The target was UPF0102 protein GYA21_03485 from Myxococcia, and the binder was a 113-residue nanobody. All structures and outcomes described here were computed, and none rests on a binding measurement.

Target sequence: MSDSDPRHLFGHEAEERAAAFLTEQGYRILERNLRTRLGEVDIVAMDGDTLVFVEVRSRRDASAVHPAATVNRRKQRQVVRVAMLYCQKHTVRDTMIRFDVVAVLGERGPIELIRNAFEAGR

Starting nanobody: DVQLQASGGGSVQAGGSLRLSCVASQNISSLWFMGWYRQVPGSQRERVALINDVKIEYAGSVEGRFTISRDNAKNSIYLQMNNLKPEDSAVYYCRAARYTSYWGQGTQVTVSS

Computed backbone of the complex, before any changes:
Amino acid sequence: MSDSDPRHLFGHEAEERAAAFLTEQGYRILERNLRTRLGEVDIVAMDGDTLVFVEVRSRRDASAVHPAATVNRRKQRQVVRVAMLYCQKHTVRDTMIRFDVVAVLGERGPIELIRNAFEAGR
Amino acid sequence: DVQLQASGGGSVQAGGSLRLSCVASQNISSLWFMGWYRQVPGSQRERVALINDVKIEYAGSVEGRFTISRDNAKNSIYLQMNNLKPEDSAVYYCRAARYTSYWGQGTQVTVSS
């Protein structure tokens, strides 16, 4: 069921904007809203020959602390586990893996891409 | 599985040109990407060029001299190699990827001084 709460509408629109932005940056989107028993990842894409798992973080007030800071170690570990499950399920081999963050700074604000925002072993 | 057949290698003098071809056994529009890689004995295989629906990338050492292209109707990619240098001598491999990678057999390129 769709949720008319402005916070959910803003979050959904931020994810759509992030996907469009990534395509403009040369990413090929493979999946959106990947859900697994271990958690969820917002976007799975290819950047060249690199398989990238992307977390989208957004905030309505662009003056506040940067949204990328909200990807704490617990969330990073969750994303890494989801990525490993994805790779195991699809038998992904011989492929570089990277974790990116897209920060959407307000409804019409700038979008920032942070390539290699965190690593699997950290 | 994707089968890849690479061809077009040979010997040329420095400054010369060659065109490599790689034919895939299935529709290449569904692949994550295709590309050309090369390997000199004793070294790791290096990426030369990559192509997908969204972008083309080149190794810095070949940019401006090599052009990768794709023909979806023929399930093929090509590498036009101009102004070849002795350091371009290697076995060239084509690669196709979707979840895993498929590699063609190599085709030798030899550039003489």

The site on the target ran from a strand surface bearing Arg28, Leu30 and Met46, across an acidic turn at Asp47, Gly48 and Asp49, to the helix residue His90 and the loop after it. Numbering is sequential along each chain, without an antibody scheme. Each candidate was built on and compared with the best design so far, called the reference, which at first was the starting nanobody.

## Candidate 1: Phe33→Leu + Val54→Phe

Phe33→Leu + Val54→Phe was predicted to be a large regression from the reference. Phe33 in CDR1 had rested on the target's Met46 and Asp49, and Val54 in CDR2 on its Gly26, Tyr27 and Arg28. The variant could not be placed reliably. Losing a ring at one position or adding bulk at the other might have spoiled the fit, but the effects could not be separated.

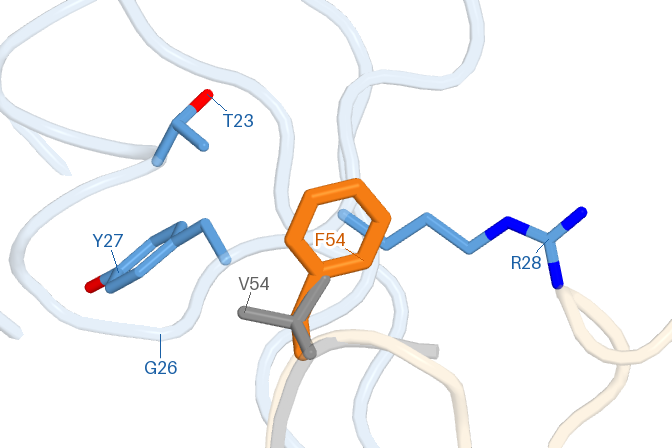
Val54→Phe, laid onto the earlier pose, with the old side chain gray, the new one orange and target Thr23, Gly26, Tyr27 and Arg28 blue. Dashes in these pictures mark polar contacts in a single prediction; the text counts only contacts that most of the models share.

## Candidate 2: Leu31→Asp

Leu31→Asp was evaluated for its effect on binding, and the computed verdict was strongly unfavorable. Leu31 in CDR1 had made a backbone hydrogen bond to target Arg28, and with aspartate no convincing complex emerged. That contact did not explain the loss, since aspartate has the same backbone. The leucine may have helped to shape the loop.

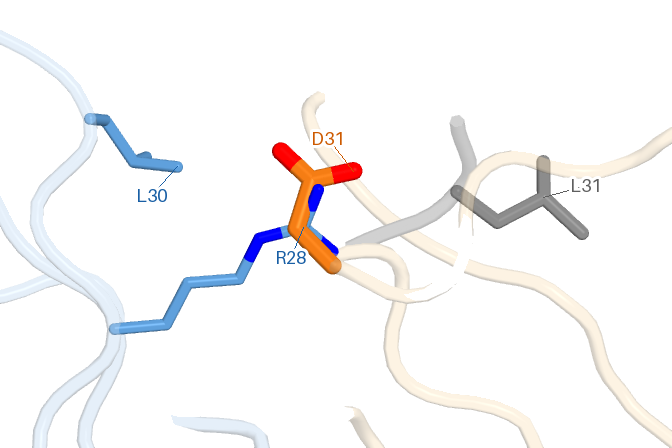
Leu31→Asp, laid onto the earlier pose, beside target Arg28 and Leu30.

## Candidate 3: Tyr99→Glu

With Tyr99→Glu, the complex was expected to form far less readily. Tyr99 in CDR3 had lain against target His90 and Val92, its backbone hydrogen-bonded to that of target Arg93. The glutamate variant had no dependable pose, probably because a flexible, charged side chain could not cover that partly nonpolar surface as a ring did.

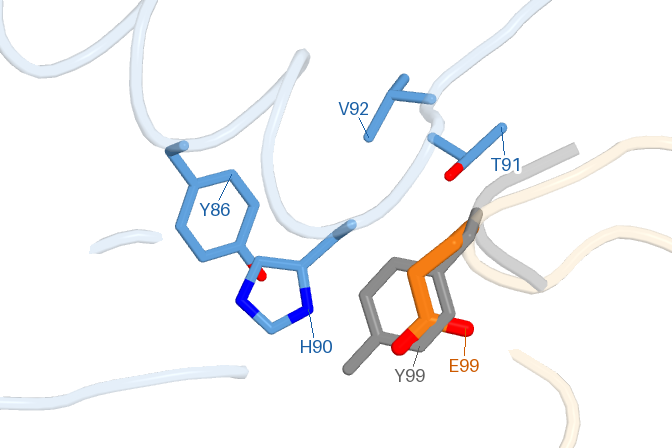
Tyr99→Glu with target Tyr86, His90, Thr91 and Val92.

## Candidate 4: Leu31→Gln

Following Leu31→Gln, the target was predicted to be bound far worse than by the reference. The binder's placement became uncertain, and with it the backbone hydrogen bond to target Arg28. Since neutral glutamine fared as aspartate had, charge alone was an unlikely cause, and the loss of leucine's shape or hydrophobicity fitted both results.

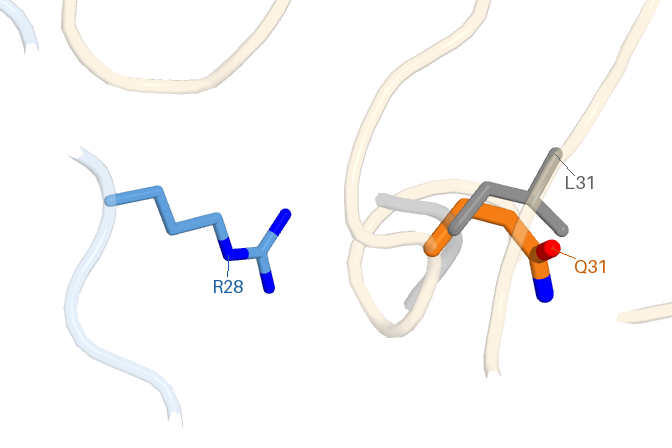
Leu31→Gln near target Arg28.

## Candidate 5: Arg95→Asn

Modeling suggested that, upon Arg95→Asn, the binder lost much of its affinity. Arg95 in CDR3 had formed a salt bridge with target Asp49 and a hydrogen bond to the backbone of target Asp94, linking separate loops of the site. No well-defined complex remained. Asparagine, short and uncharged, presumably could not span the same gap.

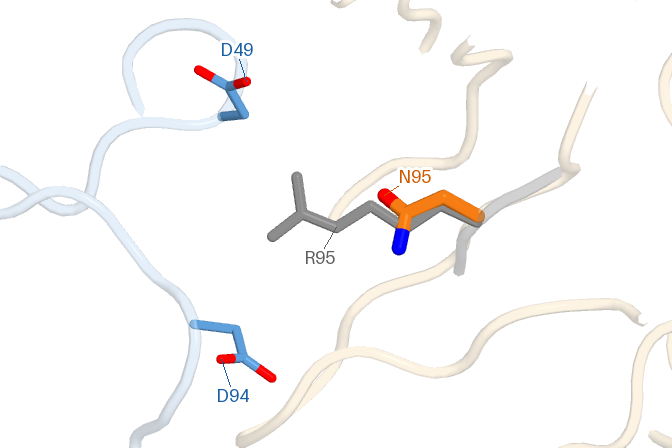
Arg95→Asn, laid onto the earlier pose, with target Asp49 and Asp94.

## Candidate 6: Lys55→Asn + Tyr99→Lys

Lys55→Asn + Tyr99→Lys came out in the prediction as a steep regression. Lys55 in CDR2 had touched target Gly26 and formed a salt bridge with target Asp47, while Tyr99 had covered the target's His90 and Val92. The variant gave up both that charge and that ring and settled into no clear pose. Either loss might have been enough.

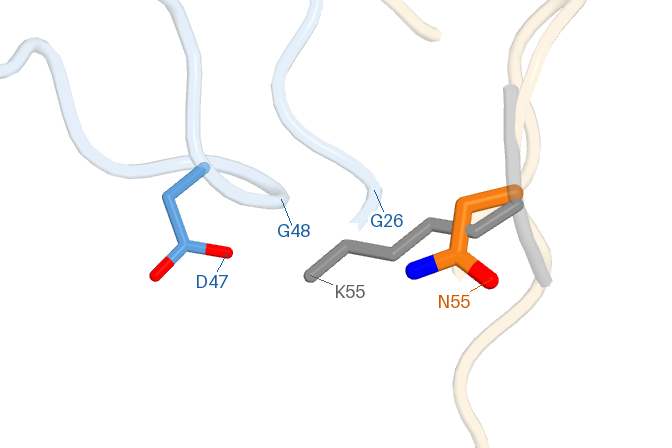
Lys55→Asn, laid onto the earlier pose, with target Gly26, Asp47 and Gly48.

## Candidate 7: Val54→Lys + Tyr99→Arg

When Val54→Lys + Tyr99→Arg was evaluated, the predicted effect on binding was highly unfavorable. No trustworthy arrangement was found, leaving only the old contacts to reason from. Lysine would have brought positive charge to where Val54 met target Arg28, and arginine removed the aromatic ring from target His90 and Val92. Neither could be singled out.

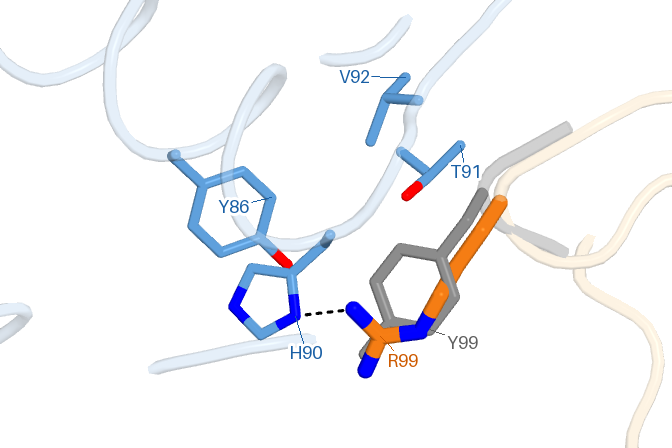
Tyr99→Arg with target Tyr86, His90, Thr91 and Val92.

## Candidate 8: Ser30→Pro + Tyr99→Leu

Once the binder carried Ser30→Pro + Tyr99→Leu, its complex was predicted to form much less readily. Ser30 in CDR1 had only grazed target Arg28, whereas Tyr99 had sat against target His90 and Val92. The new contacts could not be established. Leucine may have been a poor substitute for a flat ring, but proline could equally have distorted CDR1.

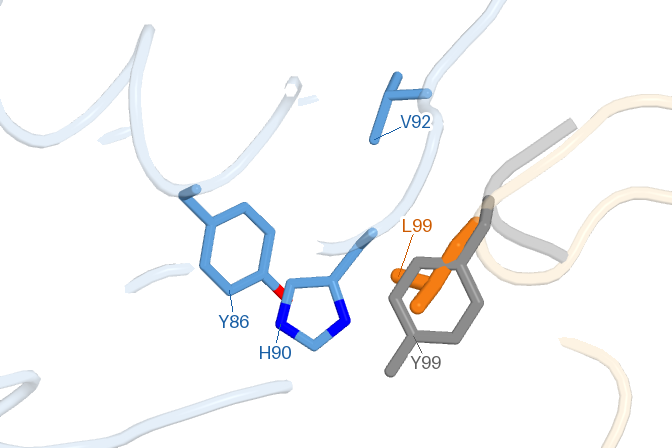
Tyr99→Leu with target Tyr86, His90 and Val92.

## Candidate 9: Glu57→Lys

After Glu57→Lys, the target was expected to be bound about as well as by the reference. Glu57 in CDR2 had sat near the like charge of target Asp47, and lysine turned that into a salt bridge. However, the binder's Lys55 lost its own bridge to the same aspartate. One pairing apparently just displaced the other, and the starting design remained the reference.

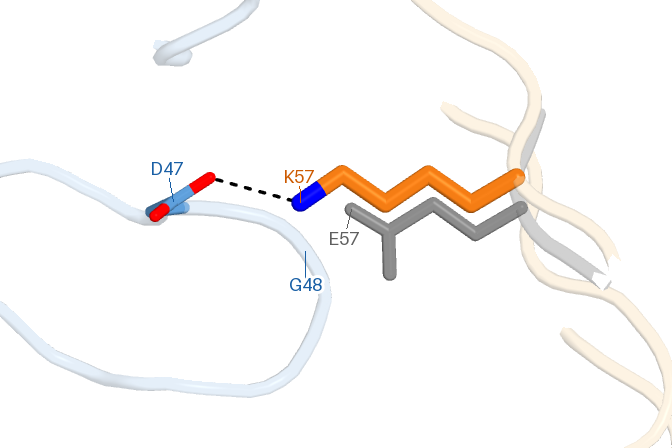
Glu57→Lys with target Asp47 and Gly48.

## Candidate 10: Ser29→Glu + Arg98→Lys

Modeling indicated that, upon Ser29→Glu + Arg98→Lys, the binder gained substantial affinity. Ser29 in CDR1 had scarcely reached target Arg28, whereas Glu29 made a backbone hydrogen bond to it. Position 98 in CDR3 had no persistent target contact before or after. Elsewhere, target Asp49 lost its hydrogen bond from binder Tyr37 and its salt bridge with binder Arg95.

An acidic residue in the neighborhood of target Arg28 may have helped, but the contacts did not account for so large a gain, and neither replacement was tested alone. Both were carried forward in the new reference.

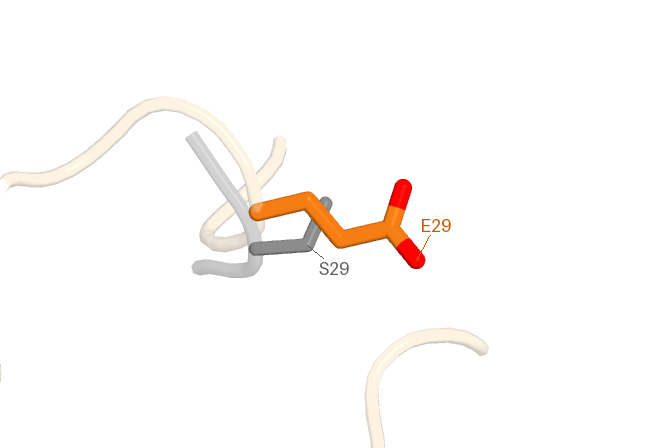
Ser29→Glu, with no target residue close enough to be drawn.

## Candidate 11: Glu57→Lys

Glu57→Lys, now made on the new reference, was a predicted regression. Lysine again replaced the like-charge approach to target Asp47 with a salt bridge, this time also leaning on target Gly48, and again the binder's Lys55 lost its bridge. The lysines seemed to compete for the carboxylate, though the contacts left unclear why the exchange was costly only in this background.

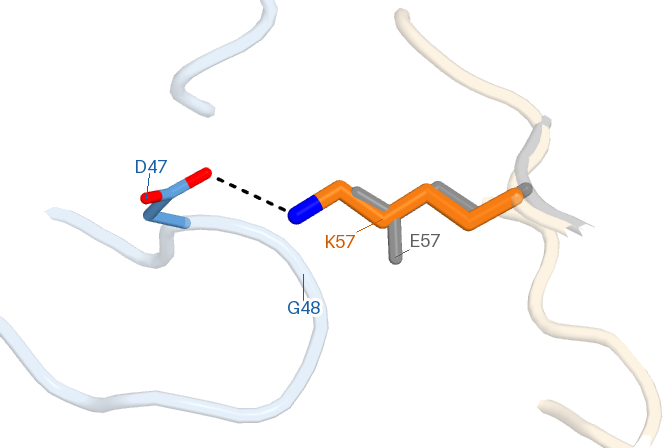
Glu57→Lys beside target Asp47 and Gly48.

## Candidate 12: Phe33→Arg

Phe33→Arg was assessed for its effect on binding, and the prediction was strongly unfavorable. The phenyl ring had lain over target Met46 and Asp49, and with arginine the binder found no credible position. Although arginine could in principle pair with the aspartate, this spot appeared to need nonpolar cover for the methionine more than another charge.

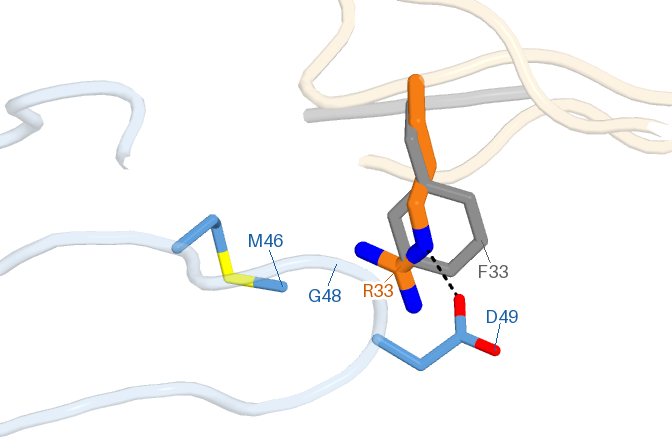
Phe33→Arg with target Met46, Gly48 and Asp49.

## Candidate 13: Leu31→Tyr + Tyr99→Val

With Leu31→Tyr + Tyr99→Val, the complex was computed to form far less readily. In the reference, Leu31 kept its backbone bond to target Arg28, and Tyr99 hydrogen-bonded to target His90 in addition to its original contacts. The variant's pose was unresolved. Valine lacked tyrosine's reach and hydroxyl, but position 31 had also proved sensitive, so either could have been responsible.

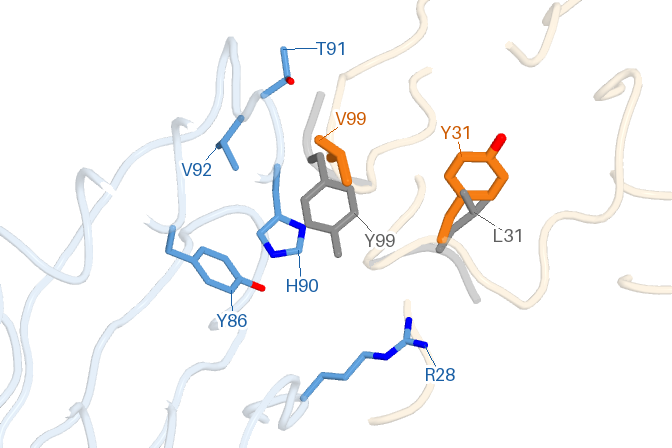
Leu31→Tyr + Tyr99→Val with target Arg28, Tyr86, His90, Thr91 and Val92.

## Candidate 14: Phe33→Trp + Val54→Asn

Following Phe33→Trp + Val54→Asn, the target was predicted to be bound worse than by the reference. Trp33 kept the contact with target Asp49 but lost that with Met46. Asn54 still touched target Gly26, but met the target's Tyr27 instead of its Arg28. The larger ring may have fitted less well, or the polar amide may have packed less well than valine.

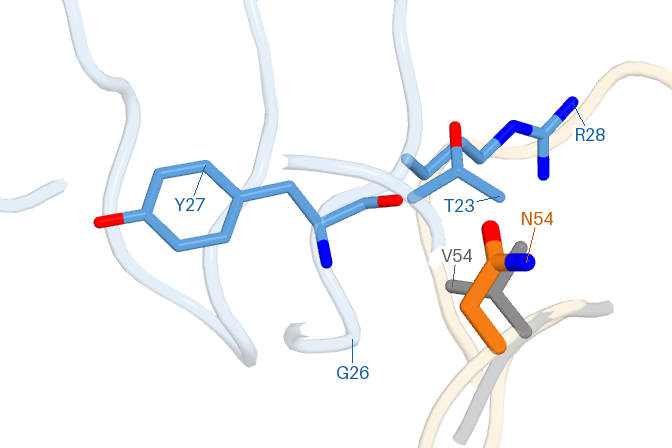
Val54→Asn with target Thr23, Gly26, Tyr27 and Arg28.

## Candidate 15: Ala97→Gly

Modeling suggested that, upon Ala97→Gly, the binder gained affinity. Neither residue at this CDR3 position made lasting contact with the target, but the interface shifted elsewhere. The binder's Trp32 gained packing against target Arg28, its Phe33 reached target Gly48, and its Tyr37 recovered the hydrogen bond to target Asp49. In exchange, binder Glu29 and Leu31 lost their backbone bonds to target Arg28, and Trp32 left target Leu51.

Removing a methyl group and freeing the backbone may have let the loops settle more closely. This candidate became the reference, adding Gly97 to Glu29 and Lys98.

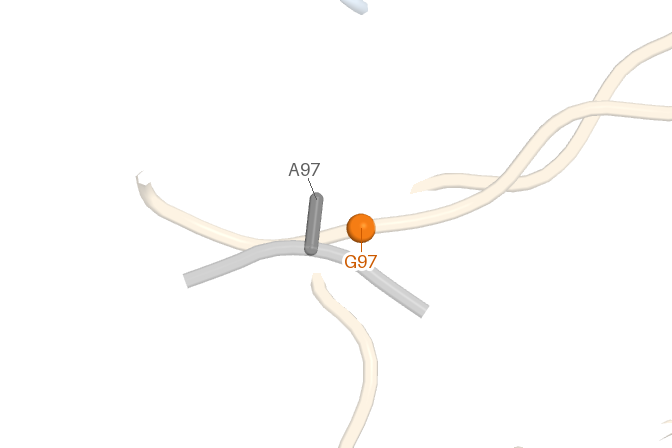
Ala97→Gly, with no target residue near enough to be shown.

## Candidate 16: Lys55→Leu + Tyr99→Asn

Lys55→Leu + Tyr99→Asn registered as a severe regression in predicted binding. In this reference, Tyr99 nestled among target Leu30, Tyr86, His90 and Val92, with a hydrogen bond to that Tyr86 and a backbone bond to target Thr95, while Lys55 paired with target Asp47. The variant could not be positioned with confidence. Asparagine was probably too small for the niche, and leucine could make no salt bridge, but their separate costs were unknown.

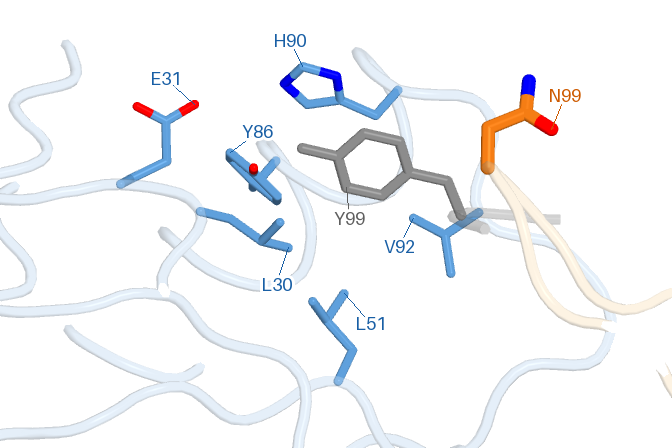
Tyr99→Asn, laid onto the earlier pose, with target Leu30, Glu31, Leu51, Tyr86, His90 and Val92.

## Candidate 17: Lys55→Phe

Lys55→Phe was evaluated, and its computed effect on binding was very unfavorable. The ring lay against target Gly26 and Gly48, but the salt bridge to target Asp47 was gone, as was a hydrogen bond from binder Ser101 to target Thr95. The added packing apparently could not make up for leaving the aspartate without its positive partner.

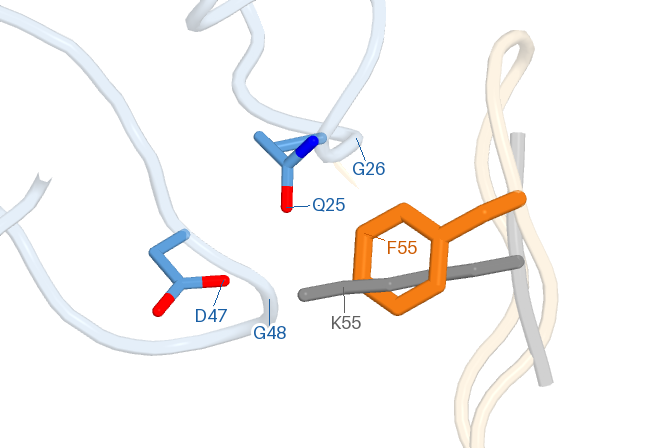
Lys55→Phe with target Gln25, Gly26, Asp47 and Gly48.

## Candidate 18: Phe33→Tyr + Lys98→Arg

With Phe33→Tyr + Lys98→Arg, the complex was expected to form about as readily as before. Tyr33 covered target Met46, Gly48 and Asp49 just as phenylalanine had, and either basic residue at position 98 only brushed target Met46 and Thr95. Both conservative replacements seemed tolerated, although opposing effects could have cancelled. The reference was kept.

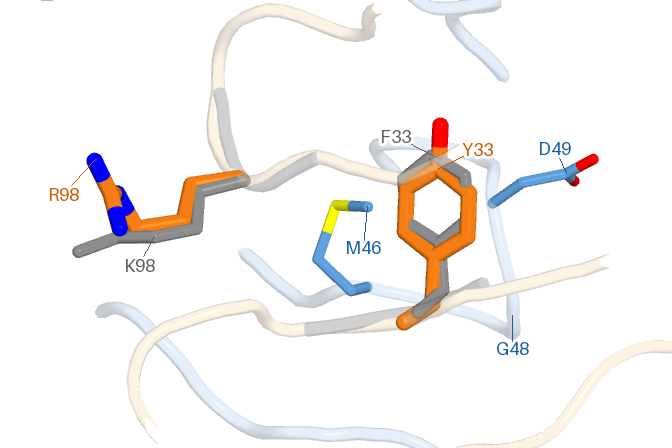
Phe33→Tyr + Lys98→Arg with target Met46, Gly48 and Asp49.

## The resulting design and the target's preferences

The best design was candidate 15, which carried Ser29→Glu + Ala97→Gly + Arg98→Lys. It was predicted to bind far better than the starting nanobody, and its interface was modeled with confidence.

Final sequence: DVQLQASGGGSVQAGGSLRLSCVASQNIESLWFMGWYRQVPGSQRERVALINDVKIEYAGSVEGRFTISRDNAKNSIYLQMNNLKPEDSAVYYCRAGKYTSYWGQGTQVTVSS

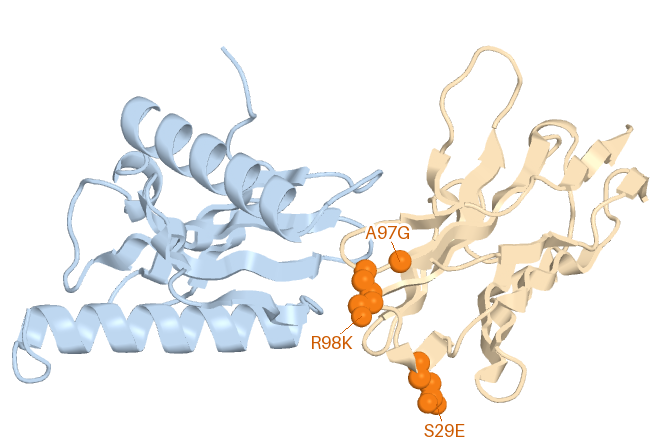
The whole final complex, with the target pale blue, the binder pale orange and the side chains that differ from the start as orange spheres.

The predictions favored a binder that met the target's acidic turn with positive charge. In the final model, binder Lys55 paired with target Asp47, while target Asp49 formed salt bridges with framework Arg47 and, once again, CDR3 Arg95, and accepted a hydrogen bond from framework Tyr37. Binder Leu50 packed against the same turn, and binder Asp53 paired with target Arg28. Of these positions only 55 and 95 were varied, and both appeared to need a long, basic side chain.

They also favored aromatic rings over the less polar surfaces. Binder Trp32, never varied, covered target Arg28, Leu30 and Met46. Binder position 33 did best with phenylalanine, or perhaps tyrosine, over that methionine, and Tyr99 filled the niche by target Tyr86, His90 and Val92, with binder Thr100 and Ser101 hydrogen-bonding along the adjoining target loop. Every candidate lacking Tyr99 fared far worse, although only glutamate was tested alone. Leu31 was worth keeping despite its lack of steady contact in the final model, and the case for a small nonpolar residue at binder position 54 rested only on paired replacements.

The predictions argued against polar residues at binder position 31, arginine at 33, loss of the ring at 99 and loss of the charge at 55 or 95, and they gave no reward for a competing lysine at 57. The gains came with replacements at the margins of the interface, in CDR1 and CDR3, that left its charged and aromatic side chains in place.